Biochemist: The target is a putative pterin-4-alpha-carbinolamine dehydratase from Actinomycetes.

Target sequence: MSKRTLLTEDEIAAGLAALPDWQREGGAIRRTAETADFRTAIRVVDQVAEAAEELDHHPDIDIRWRTLTFVLSTHSAGGLTGLDLTMAARIDRSLREA

Starting nanobody: QVKLEESGGGLVQAGGSLRLSCAASERTSDIYSMAWFRQAPGAEREFVAVIDLSGGRTYYADSVKGRFTISRDNAKVTVYLQMNNLKREDTAVYFCAVSTEGYLTLKKEDYAYWGQGTQVTVSS

Computed backbone of the complex, before any changes:
């Protein structure tokens, strides 16, 4: 099973049905979130980094004080794959638990 | 190992209804979603419906939208498939499956555990 295979449009729609805070932008998905303070924002980023290393799949991360923006795509595949959805779910978990 | 037990299959006339149930043998925190797939004779197993167990979000194959409803009982790690207005093309063995992926997926390869299936036969 390869998680780096491009998802079909129906597969993307199914995945995003349970990821309502993520917005599709072309070949990527994006979420912006605010945390309680800067220290919390950094803690979330550290947790996301651990998940990204486990999956060998890394989001673009923008940190502006306590506002975080995450962008996911699979560049080697030219679009969205199951790894993007997996990372999105892991990011949501870190934000929820913060 | 999660074991899945389907029930509720049978013979029904076209236009009729059936309700399938699937119970998981244990509650584990890594079970994310449960789905129904089906396989007609000579065909590949195809996706029918999926529900995430925590949020209750669902997704349906186009061929069953408006006729089938997937639902869950959080207390029992059990899902149901209510099948209304059944058609002859719905005849198949229906399989329950569990995914530990963190997102809803249509891909049978993403499902780690499968039931043995329950036969649904729709007569004309």
């Amino acid at each position: 099973m390869s998680k780096r295979t491009l998802l079909t449009e129906d597969e993307i729609a199914a995945g995003l049905a349970a990821l309502p805070d993520w917005q599709r932008e072309g070949g990527a998905i994006r979420r912006t979130a605010e945390t309680a303070d800067f220290r919390t924002a950094i803690r979330v980023v550290d947790q996301v980094a651990e998940a990204a290393e486990e999956l060998d799949h890394h989001p673009d991360i923008d940190i502006r004080w306590r506002t975080l923006t995450f962008v996911l795509s699979t560049h080697s595949a030219g679009g969205l794959t199951g790894l993007d959805l997996t990372m999105a779910a892991r990011i949501d978990r870190s934000l929820r638990e913060a | 190992q999660v074991k899945l037990e389907e029930s509720g299959g049978g013979l029904v006339q076209a236009g009729g209804s059936l309700r399938l149930s699937c119970a998981a043998s244990e509650r584990t925190s890594d079970i994310y979603s449960m789905a129904w797939f089906r396989q007609a004779p000579g065909a590949e197993r195809e996706f029918v419906a999926v529900i995430d167990l925590s949020g209750g979000r669902t997704y349906y194959a186009d061929s069953v939208k408006g006729r089938f409803t997937i639902s869950r009982d959080n207390a029992k790690v059990t899902v149901y498939l209510q099948m209304n207005n059944l058609k002859r093309e719905d005849t198949a063995v229906y399989f329950c499956a569990v995914s530990t992926e963190g997102y809803l997926t249509l891909k049978k390869e993403d499902y780690a555990y499968w039931g043995q299936g329950t036969q649904v036969t729709v007569s004309s």

Structural biologist: Every structure and every shift in binding here comes from computation, not measurement.

Biochemist: Numbering sequentially along each chain, the first design changes the nanobody's arginine 57 to tyrosine and threonine 58 to phenylalanine in CDR2, plus tyrosine 103 to valine and leucine 104 to tyrosine in CDR3. On the target, Arg57 meets Ala18 and Pro20, Thr58 grazes Ala17, Tyr103 meets Gly82 and Leu85, and Leu104 touches Ala18 and hydrogen-bonds backbone to backbone with Gly15. How is predicted binding affected?

Structural biologist: Predicted binding suffers greatly. No reliable pose emerges, so no single substitution can be blamed. The starting sequence remains our working design.

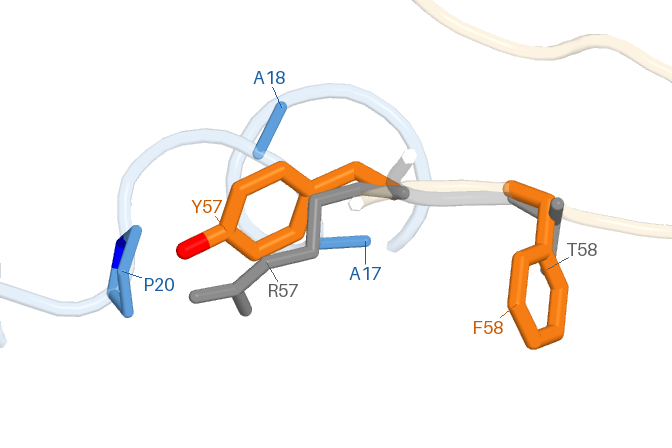
Arginine 57 to tyrosine and threonine 58 to phenylalanine, overlaid on the earlier pose, with old side chains gray, new ones orange, and target Ala17, Ala18 and Pro20 blue. These views use one predicted model apiece and draw its polar contacts as dashes; some don't hold up in repeat predictions, and the text doesn't count them.

Biochemist: Leu106 in CDR3 rests against target Asp10, Glu11 and Ala14. Is leucine 106 to isoleucine predicted to weaken binding?

Structural biologist: No, better binding is predicted, and the working design takes Ile106. It touches target Asp10 and Glu11, so added contacts don't explain the gain. Its branching near the backbone may steady the loop.

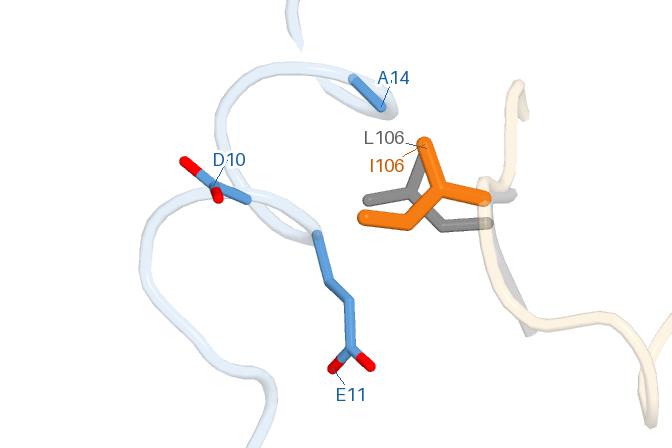
Leucine 106 to isoleucine beside target Asp10, Glu11 and Ala14.

Biochemist: Next come tyrosine 103 to phenylalanine, isoleucine 106 to valine, lysine 107 to leucine and aspartate 110 to glutamate, all in CDR3. Tyr103 now covers target Gly82, Leu85 and Thr86, Ile106 and Lys107 share target Glu11, and Asp110 has no steady partner. Would the nanobody lose grip?

Structural biologist: Yes, its predicted grip loosens sharply, and we keep the working design. Without a dependable pose, the cause stays open.

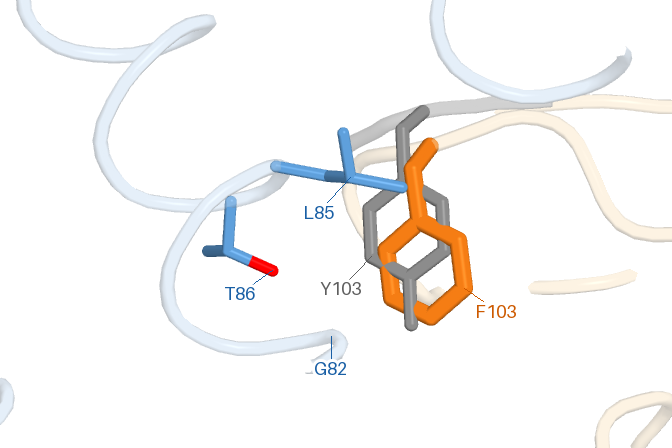
Tyrosine 103 to phenylalanine near target Gly82, Leu85 and Thr86.

Biochemist: Take aspartate 52 to leucine, arginine 57 to lysine, tyrosine 103 to tryptophan and lysine 107 to arginine. Asp52, in CDR2, only brushes target Ala18, and the others sit as before. What is the effect?

Structural biologist: Modelled binding improves, and all four carry forward. Trp103 and Arg107 keep their predecessors' contacts and both reach target Leu7. Leu52 still only brushes Ala18, while Lys57 keeps Ala18 but leaves Pro20. The larger ring and longer side chain plausibly cover more nonpolar surface, though the credit is shared.

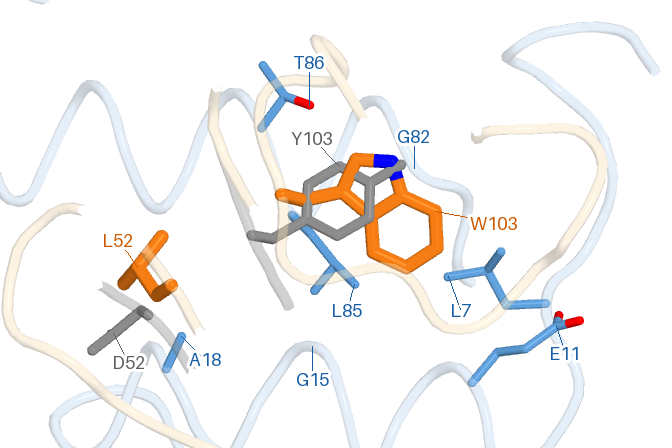
Tyrosine 103 to tryptophan and aspartate 52 to leucine, with target residues including Leu7, Ala18, Leu85 and Thr86.

Biochemist: Gly102 in CDR3 skims target Leu85, Thr86 and Ala89, and Ile106 touches target Asp10 and Glu11. Is weaker binding predicted for glycine 102 to arginine with isoleucine 106 to lysine?

Structural biologist: Yes, much weaker binding is predicted, so neither stays. Lys106 forms a salt bridge with target Asp10, but Arg102 lands near target Arg93 and Arg96, and Trp103 loses Leu7. Repulsion between like charges may outweigh the new bridge.

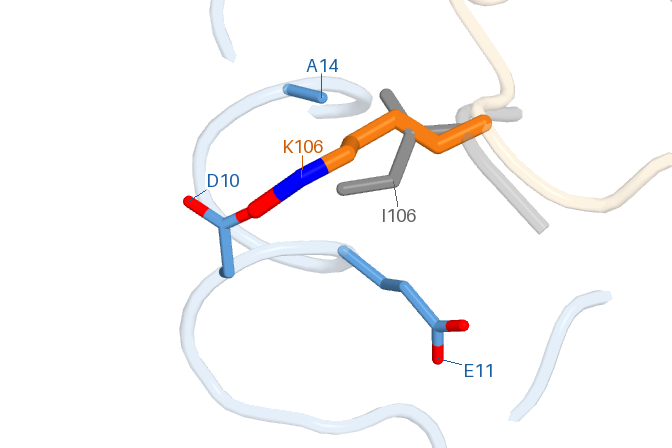
Isoleucine 106 to lysine beside target Asp10, Glu11 and Ala14.

Biochemist: The nanobody's Lys57 and Leu104 both lean on target Ala18. Would lysine 57 to valine with leucine 104 to tyrosine loosen its grip?

Structural biologist: Yes, the computed grip is far looser, with no credible pose, and the working design stands. Tyrosine may fit poorly so close to the target helix, but Val57 could also contribute.

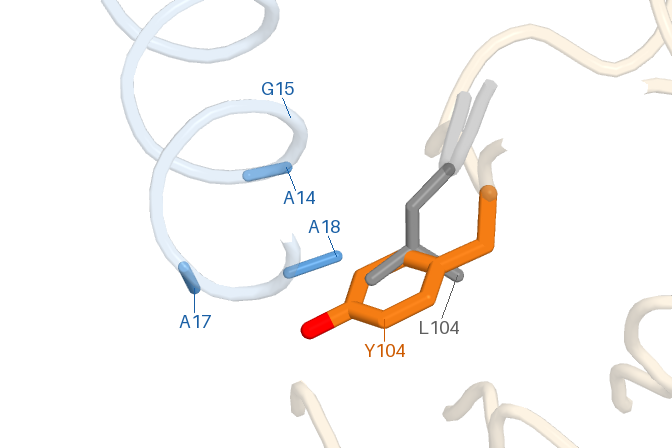
Leucine 104 to tyrosine near target Ala14, Gly15, Ala17 and Ala18.

Biochemist: What about leucine 104 to tyrosine with isoleucine 106 to proline, replacing the residues that face target Gly15 and Ala18 and target Asp10 and Glu11?

Structural biologist: Predicted binding suffers badly, and both are dropped. Again the pose is uncertain. Tyr104 is a recurring suspect, though never tested alone, and proline could distort the loop.

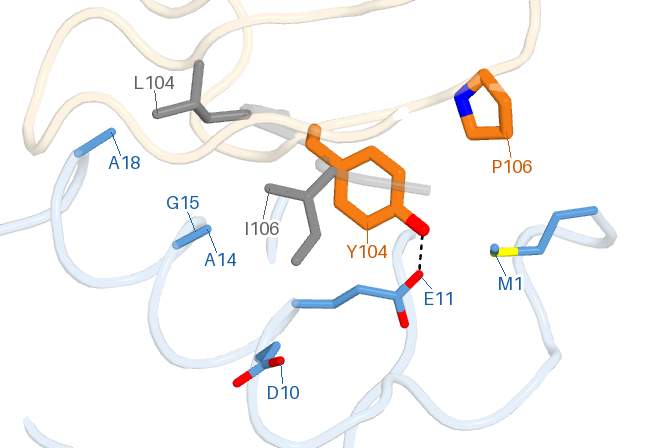
Leucine 104 to tyrosine and isoleucine 106 to proline, with target residues including Asp10, Glu11, Gly15 and Ala18.

Biochemist: The nanobody's Arg107 lies against target Leu7 and Glu11. Is poorer binding expected from arginine 107 to leucine alone?

Structural biologist: Yes, far poorer binding is expected, and Arg107 stays. The variant has no trustworthy pose. A long, positive side chain probably suits the acidic Glu11 better than a short, greasy one.

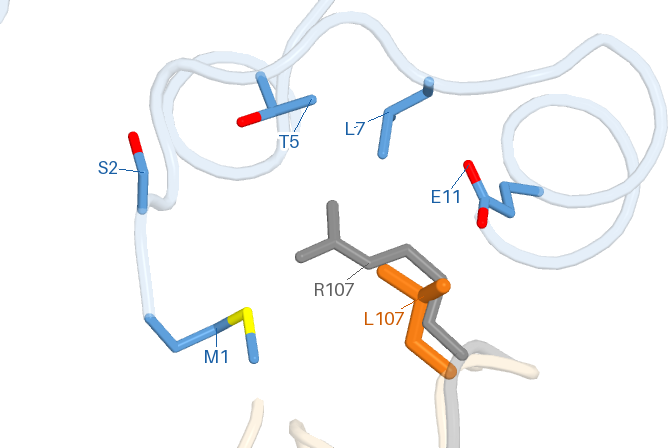
Arginine 107 to leucine near target Ser2, Thr5, Leu7 and Glu11.

Biochemist: Would leucine 104 to alanine, at the residue that bonds to target Gly15 and touches Ala18, cost any grip?

Structural biologist: Yes, the modelled grip loosens greatly, so we retain leucine. Ala104 makes only glancing contact with target Ala14, Gly15 and Ala18. Leucine's bulk likely fills the shallow surface left by these small residues and holds the backbone in bonding position.

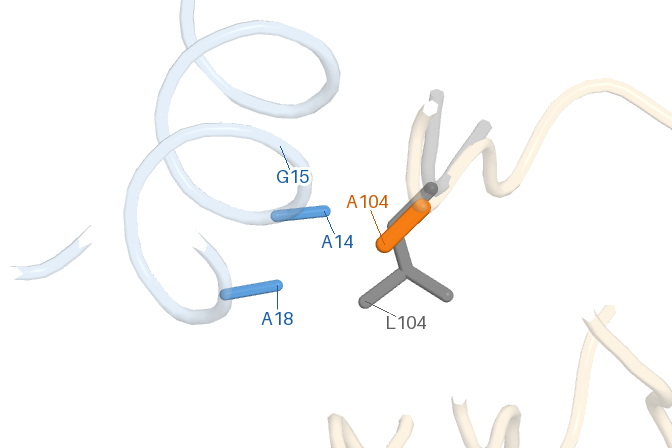
Leucine 104 to alanine beside target Ala14, Gly15 and Ala18.

Biochemist: Tyr59 in CDR2 lies over target Ala13 and Ala14. How would you characterise tyrosine 59 to phenylalanine?

Structural biologist: Predicted binding is essentially unaltered, and the working design keeps tyrosine. Phe59 covers the same alanines, suggesting that the hydroxyl adds little.

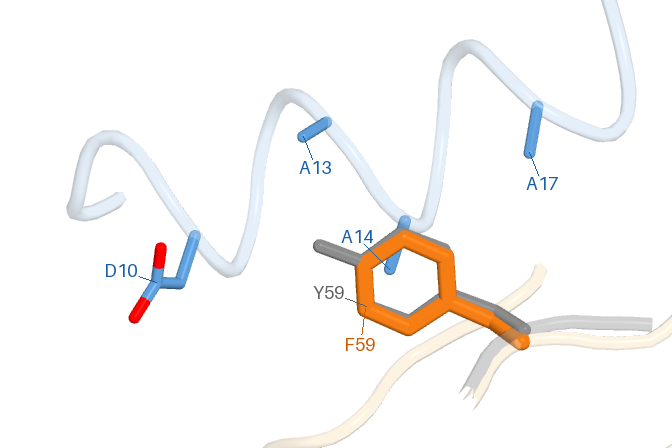
Tyrosine 59 to phenylalanine near target Asp10, Ala13, Ala14 and Ala17.

Biochemist: Tyr32 in CDR1 and Gly102 both pass lightly by target Ala89. Is weaker binding predicted for tyrosine 32 to threonine with glycine 102 to glutamate?

Structural biologist: No, stronger binding is predicted, and both join the working design. Glu102 lies against target Thr86 and Arg90 and forms salt bridges with Arg90 and Arg93, while Thr32 makes no lasting contact. Complementary charge is the likely reason, consistent with the Arg102 design, though the pair isn't separated.

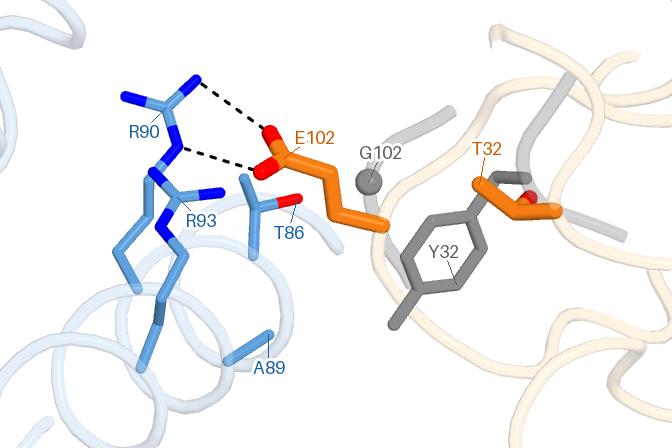
Glycine 102 to glutamate and tyrosine 32 to threonine, with target Thr86, Ala89, Arg90 and Arg93.

Biochemist: Lys57 touches target Ala18, and Trp103 spans target Leu7, Gly82, Leu85 and Thr86. Would lysine 57 to arginine with tryptophan 103 to tyrosine slacken the hold?

Structural biologist: Yes, the predicted hold is weaker, so neither is adopted. Arg57 regains target Pro20, but Tyr103 gives up Leu7 and Thr86, and Glu102 loses its bridge to Arg93. The smaller ring seems the likelier cause.

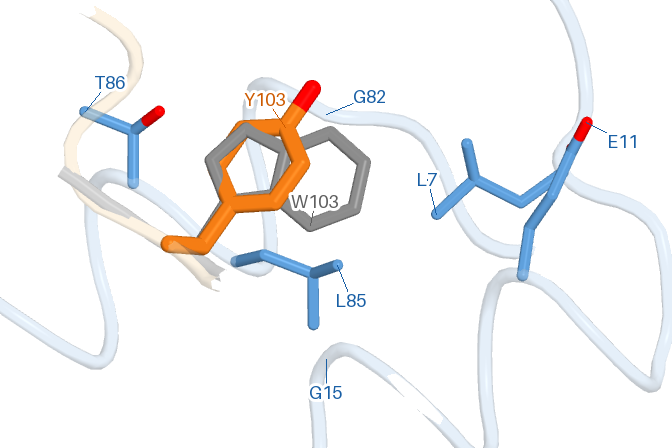
Tryptophan 103 to tyrosine, with target residues including Leu7, Gly82, Leu85 and Thr86.

Biochemist: Arg107 now also hydrogen-bonds to the backbone of target Ser2. What does arginine 107 to leucine do in this background?

Structural biologist: Computed binding suffers severely, and arginine stays. Leu107 retains only target Glu11, while Trp103 loses Leu7 and Glu102 loses its bridge to Arg90. Leucine's side chain cannot hydrogen-bond, and the loop appears to shift without that anchor.

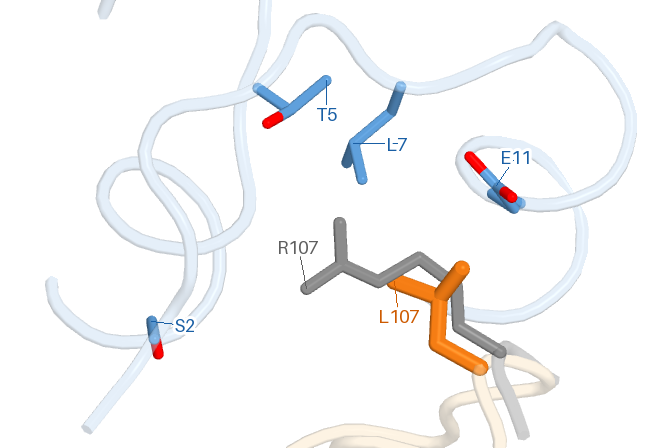
Arginine 107 to leucine beside target Ser2, Thr5, Leu7 and Glu11.

Biochemist: Combine lysine 57 to arginine, tryptophan 103 to tyrosine, leucine 104 to phenylalanine and arginine 107 to leucine, covering the contacts around target Ala18, Leu85, Gly15 and Leu7. Would one anticipate a loss?

Structural biologist: Yes, a large loss is predicted, and the working design is unchanged. Phe104 keeps the Gly15 bond and spreads over target Ala14, Ala17 and Ala18, and Arg57 bonds to Ala17's backbone. But neither Tyr103 nor Leu107 reaches Leu7. Leu107 alone is already costly, so phenylalanine can't be judged.

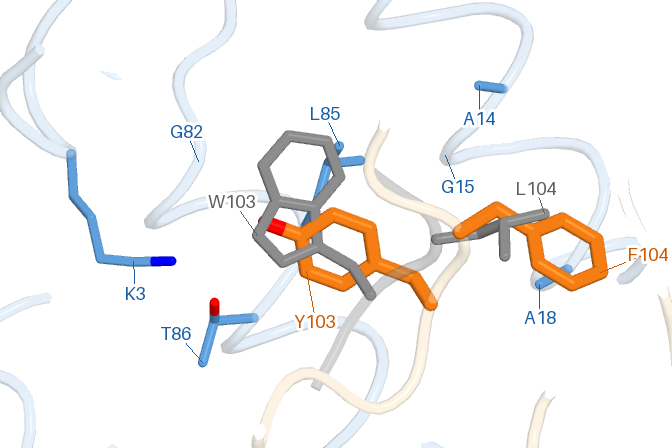
Tryptophan 103 to tyrosine and leucine 104 to phenylalanine, with target residues including Ala14, Gly15, Ala18 and Leu85.

Biochemist: Tyr59 currently covers target Ala13, Ala14 and Ala17. Would the nanobody lose grip with tyrosine 59 to glycine?

Structural biologist: Yes, its predicted grip loosens greatly, so Tyr59 remains. Gly59 makes no steady contact, and Glu102 loses its bridge to target Arg90. Since phenylalanine is tolerated, the ring lying across the alanines is probably what counts.

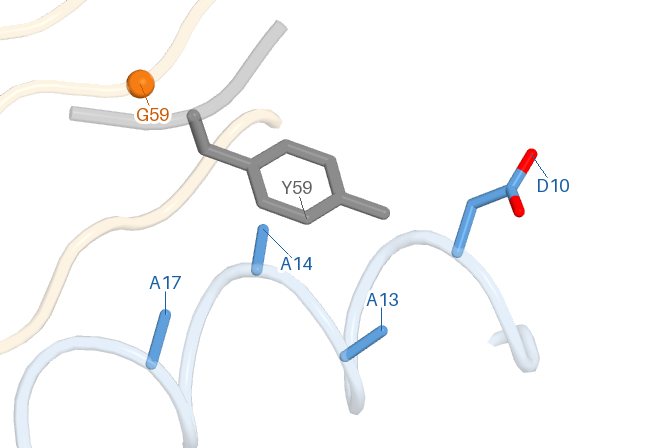
Tyrosine 59 to glycine near target Asp10, Ala13, Ala14 and Ala17.

Biochemist: Consider glutamate 102 to serine, tryptophan 103 to phenylalanine, isoleucine 106 to valine and glutamate 109 to glutamine. Glu102 and Trp103 sit as before, Ile106 touches target Asp10, Glu11 and Ala14, and Glu109 in CDR3 has no stable partner. What happens to binding?

Structural biologist: It suffers heavily in the prediction, and none is kept. Ser102 touches only target Thr86, Phe103 only Gly82 and Leu85, and Val106 only Glu11, while Gln109 stays free. Lost salt bridges and thinner packing probably add up.

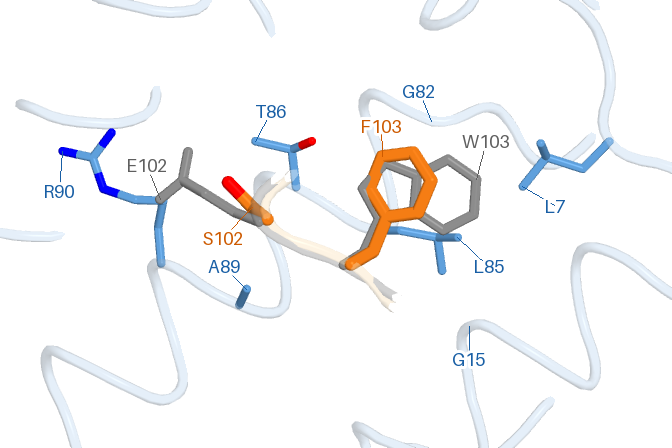
Tryptophan 103 to phenylalanine and glutamate 102 to serine, with target residues including Leu7, Leu85, Thr86 and Arg90.

Biochemist: Glu102 pairs with the target's arginines, and Trp103 stretches from its Leu7 to Thr86. Is glutamate 102 to tryptophan with tryptophan 103 to histidine expected to weaken binding?

Structural biologist: Yes, far weaker binding is predicted, and we discard both. Trp102 lies across target Thr86, Ala89, Arg90 and Arg93 but cannot form salt bridges. His103 touches only Leu85, and Leu104 loses its Gly15 bond. Bulk at 102 apparently cannot offset these losses.

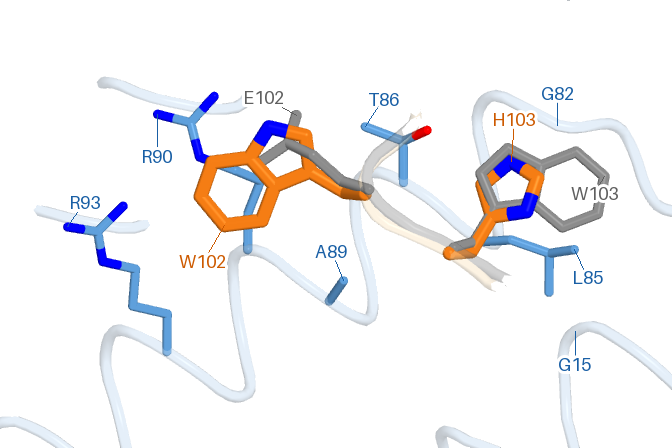
Glutamate 102 to tryptophan and tryptophan 103 to histidine, with target residues including Leu85, Thr86, Arg90 and Arg93.

Biochemist: Take glycine 55 to aspartate, glutamate 102 to glycine, tryptophan 103 to tyrosine and arginine 107 to lysine. Gly55 in CDR2 has no steady contact, while the others engage target Arg90 and Arg93, the Leu85 patch, and Ser2, Leu7 and Glu11. Would the grip loosen?

Structural biologist: Yes, the modelled grip loosens sharply, and the working design stands. Asp55 finds no partner, Gly102 just skims target Ala89, Tyr103 holds Leu85 and Thr86, and Lys107 only Glu11. Losing the salt bridges, the Ser2 bond and Leu7 together likely explains it.

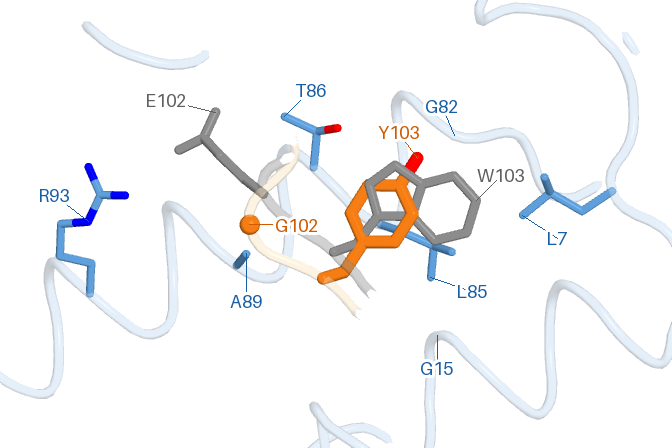
Tryptophan 103 to tyrosine and glutamate 102 to glycine, with target residues including Leu7, Leu85, Thr86 and Arg93.

Biochemist: Which design is best overall?

Structural biologist: The working design, carrying Thr32, Leu52, Lys57, Glu102, Trp103, Ile106 and Arg107. It is predicted to bind far better than the start, with a confidently modelled interface.

Final nanobody: QVKLEESGGGLVQAGGSLRLSCAASERTSDITSMAWFRQAPGAEREFVAVILLSGGKTYYADSVKGRFTISRDNAKVTVYLQMNNLKREDTAVYFCAVSTEEWLTIRKEDYAYWGQGTQVTVSS

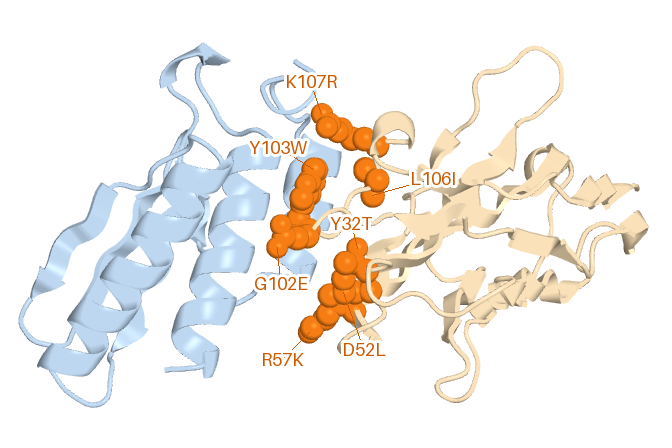
The whole final complex, with the target pale blue, the nanobody pale orange, and side chains that differ from the start as orange spheres.

Biochemist: What does this target want from a binder?

Structural biologist: The predictions favor an interface carried mainly by CDR3. That means an acid at 102 facing target Arg90 and Arg93, and tryptophan at 103 spanning Leu7, Gly82, Leu85 and Thr86. They favor leucine at 104, touching Ala18 with its backbone bonded to Gly15, isoleucine at 106 against Asp10, Glu11 and Ala14, and arginine at 107 reaching Ser2, Leu7 and Glu11. In CDR2, they favor an aromatic ring at 59 over the target's alanines, with Lys57 beside Ala18.

The clearest things to avoid are glycine at 59, alanine at 104 and leucine at 107, each very costly alone in the predictions. Positive charge at 102, smaller side chains at 103 and tyrosine at 104 also look unfavorable, though that evidence comes only from combined substitutions.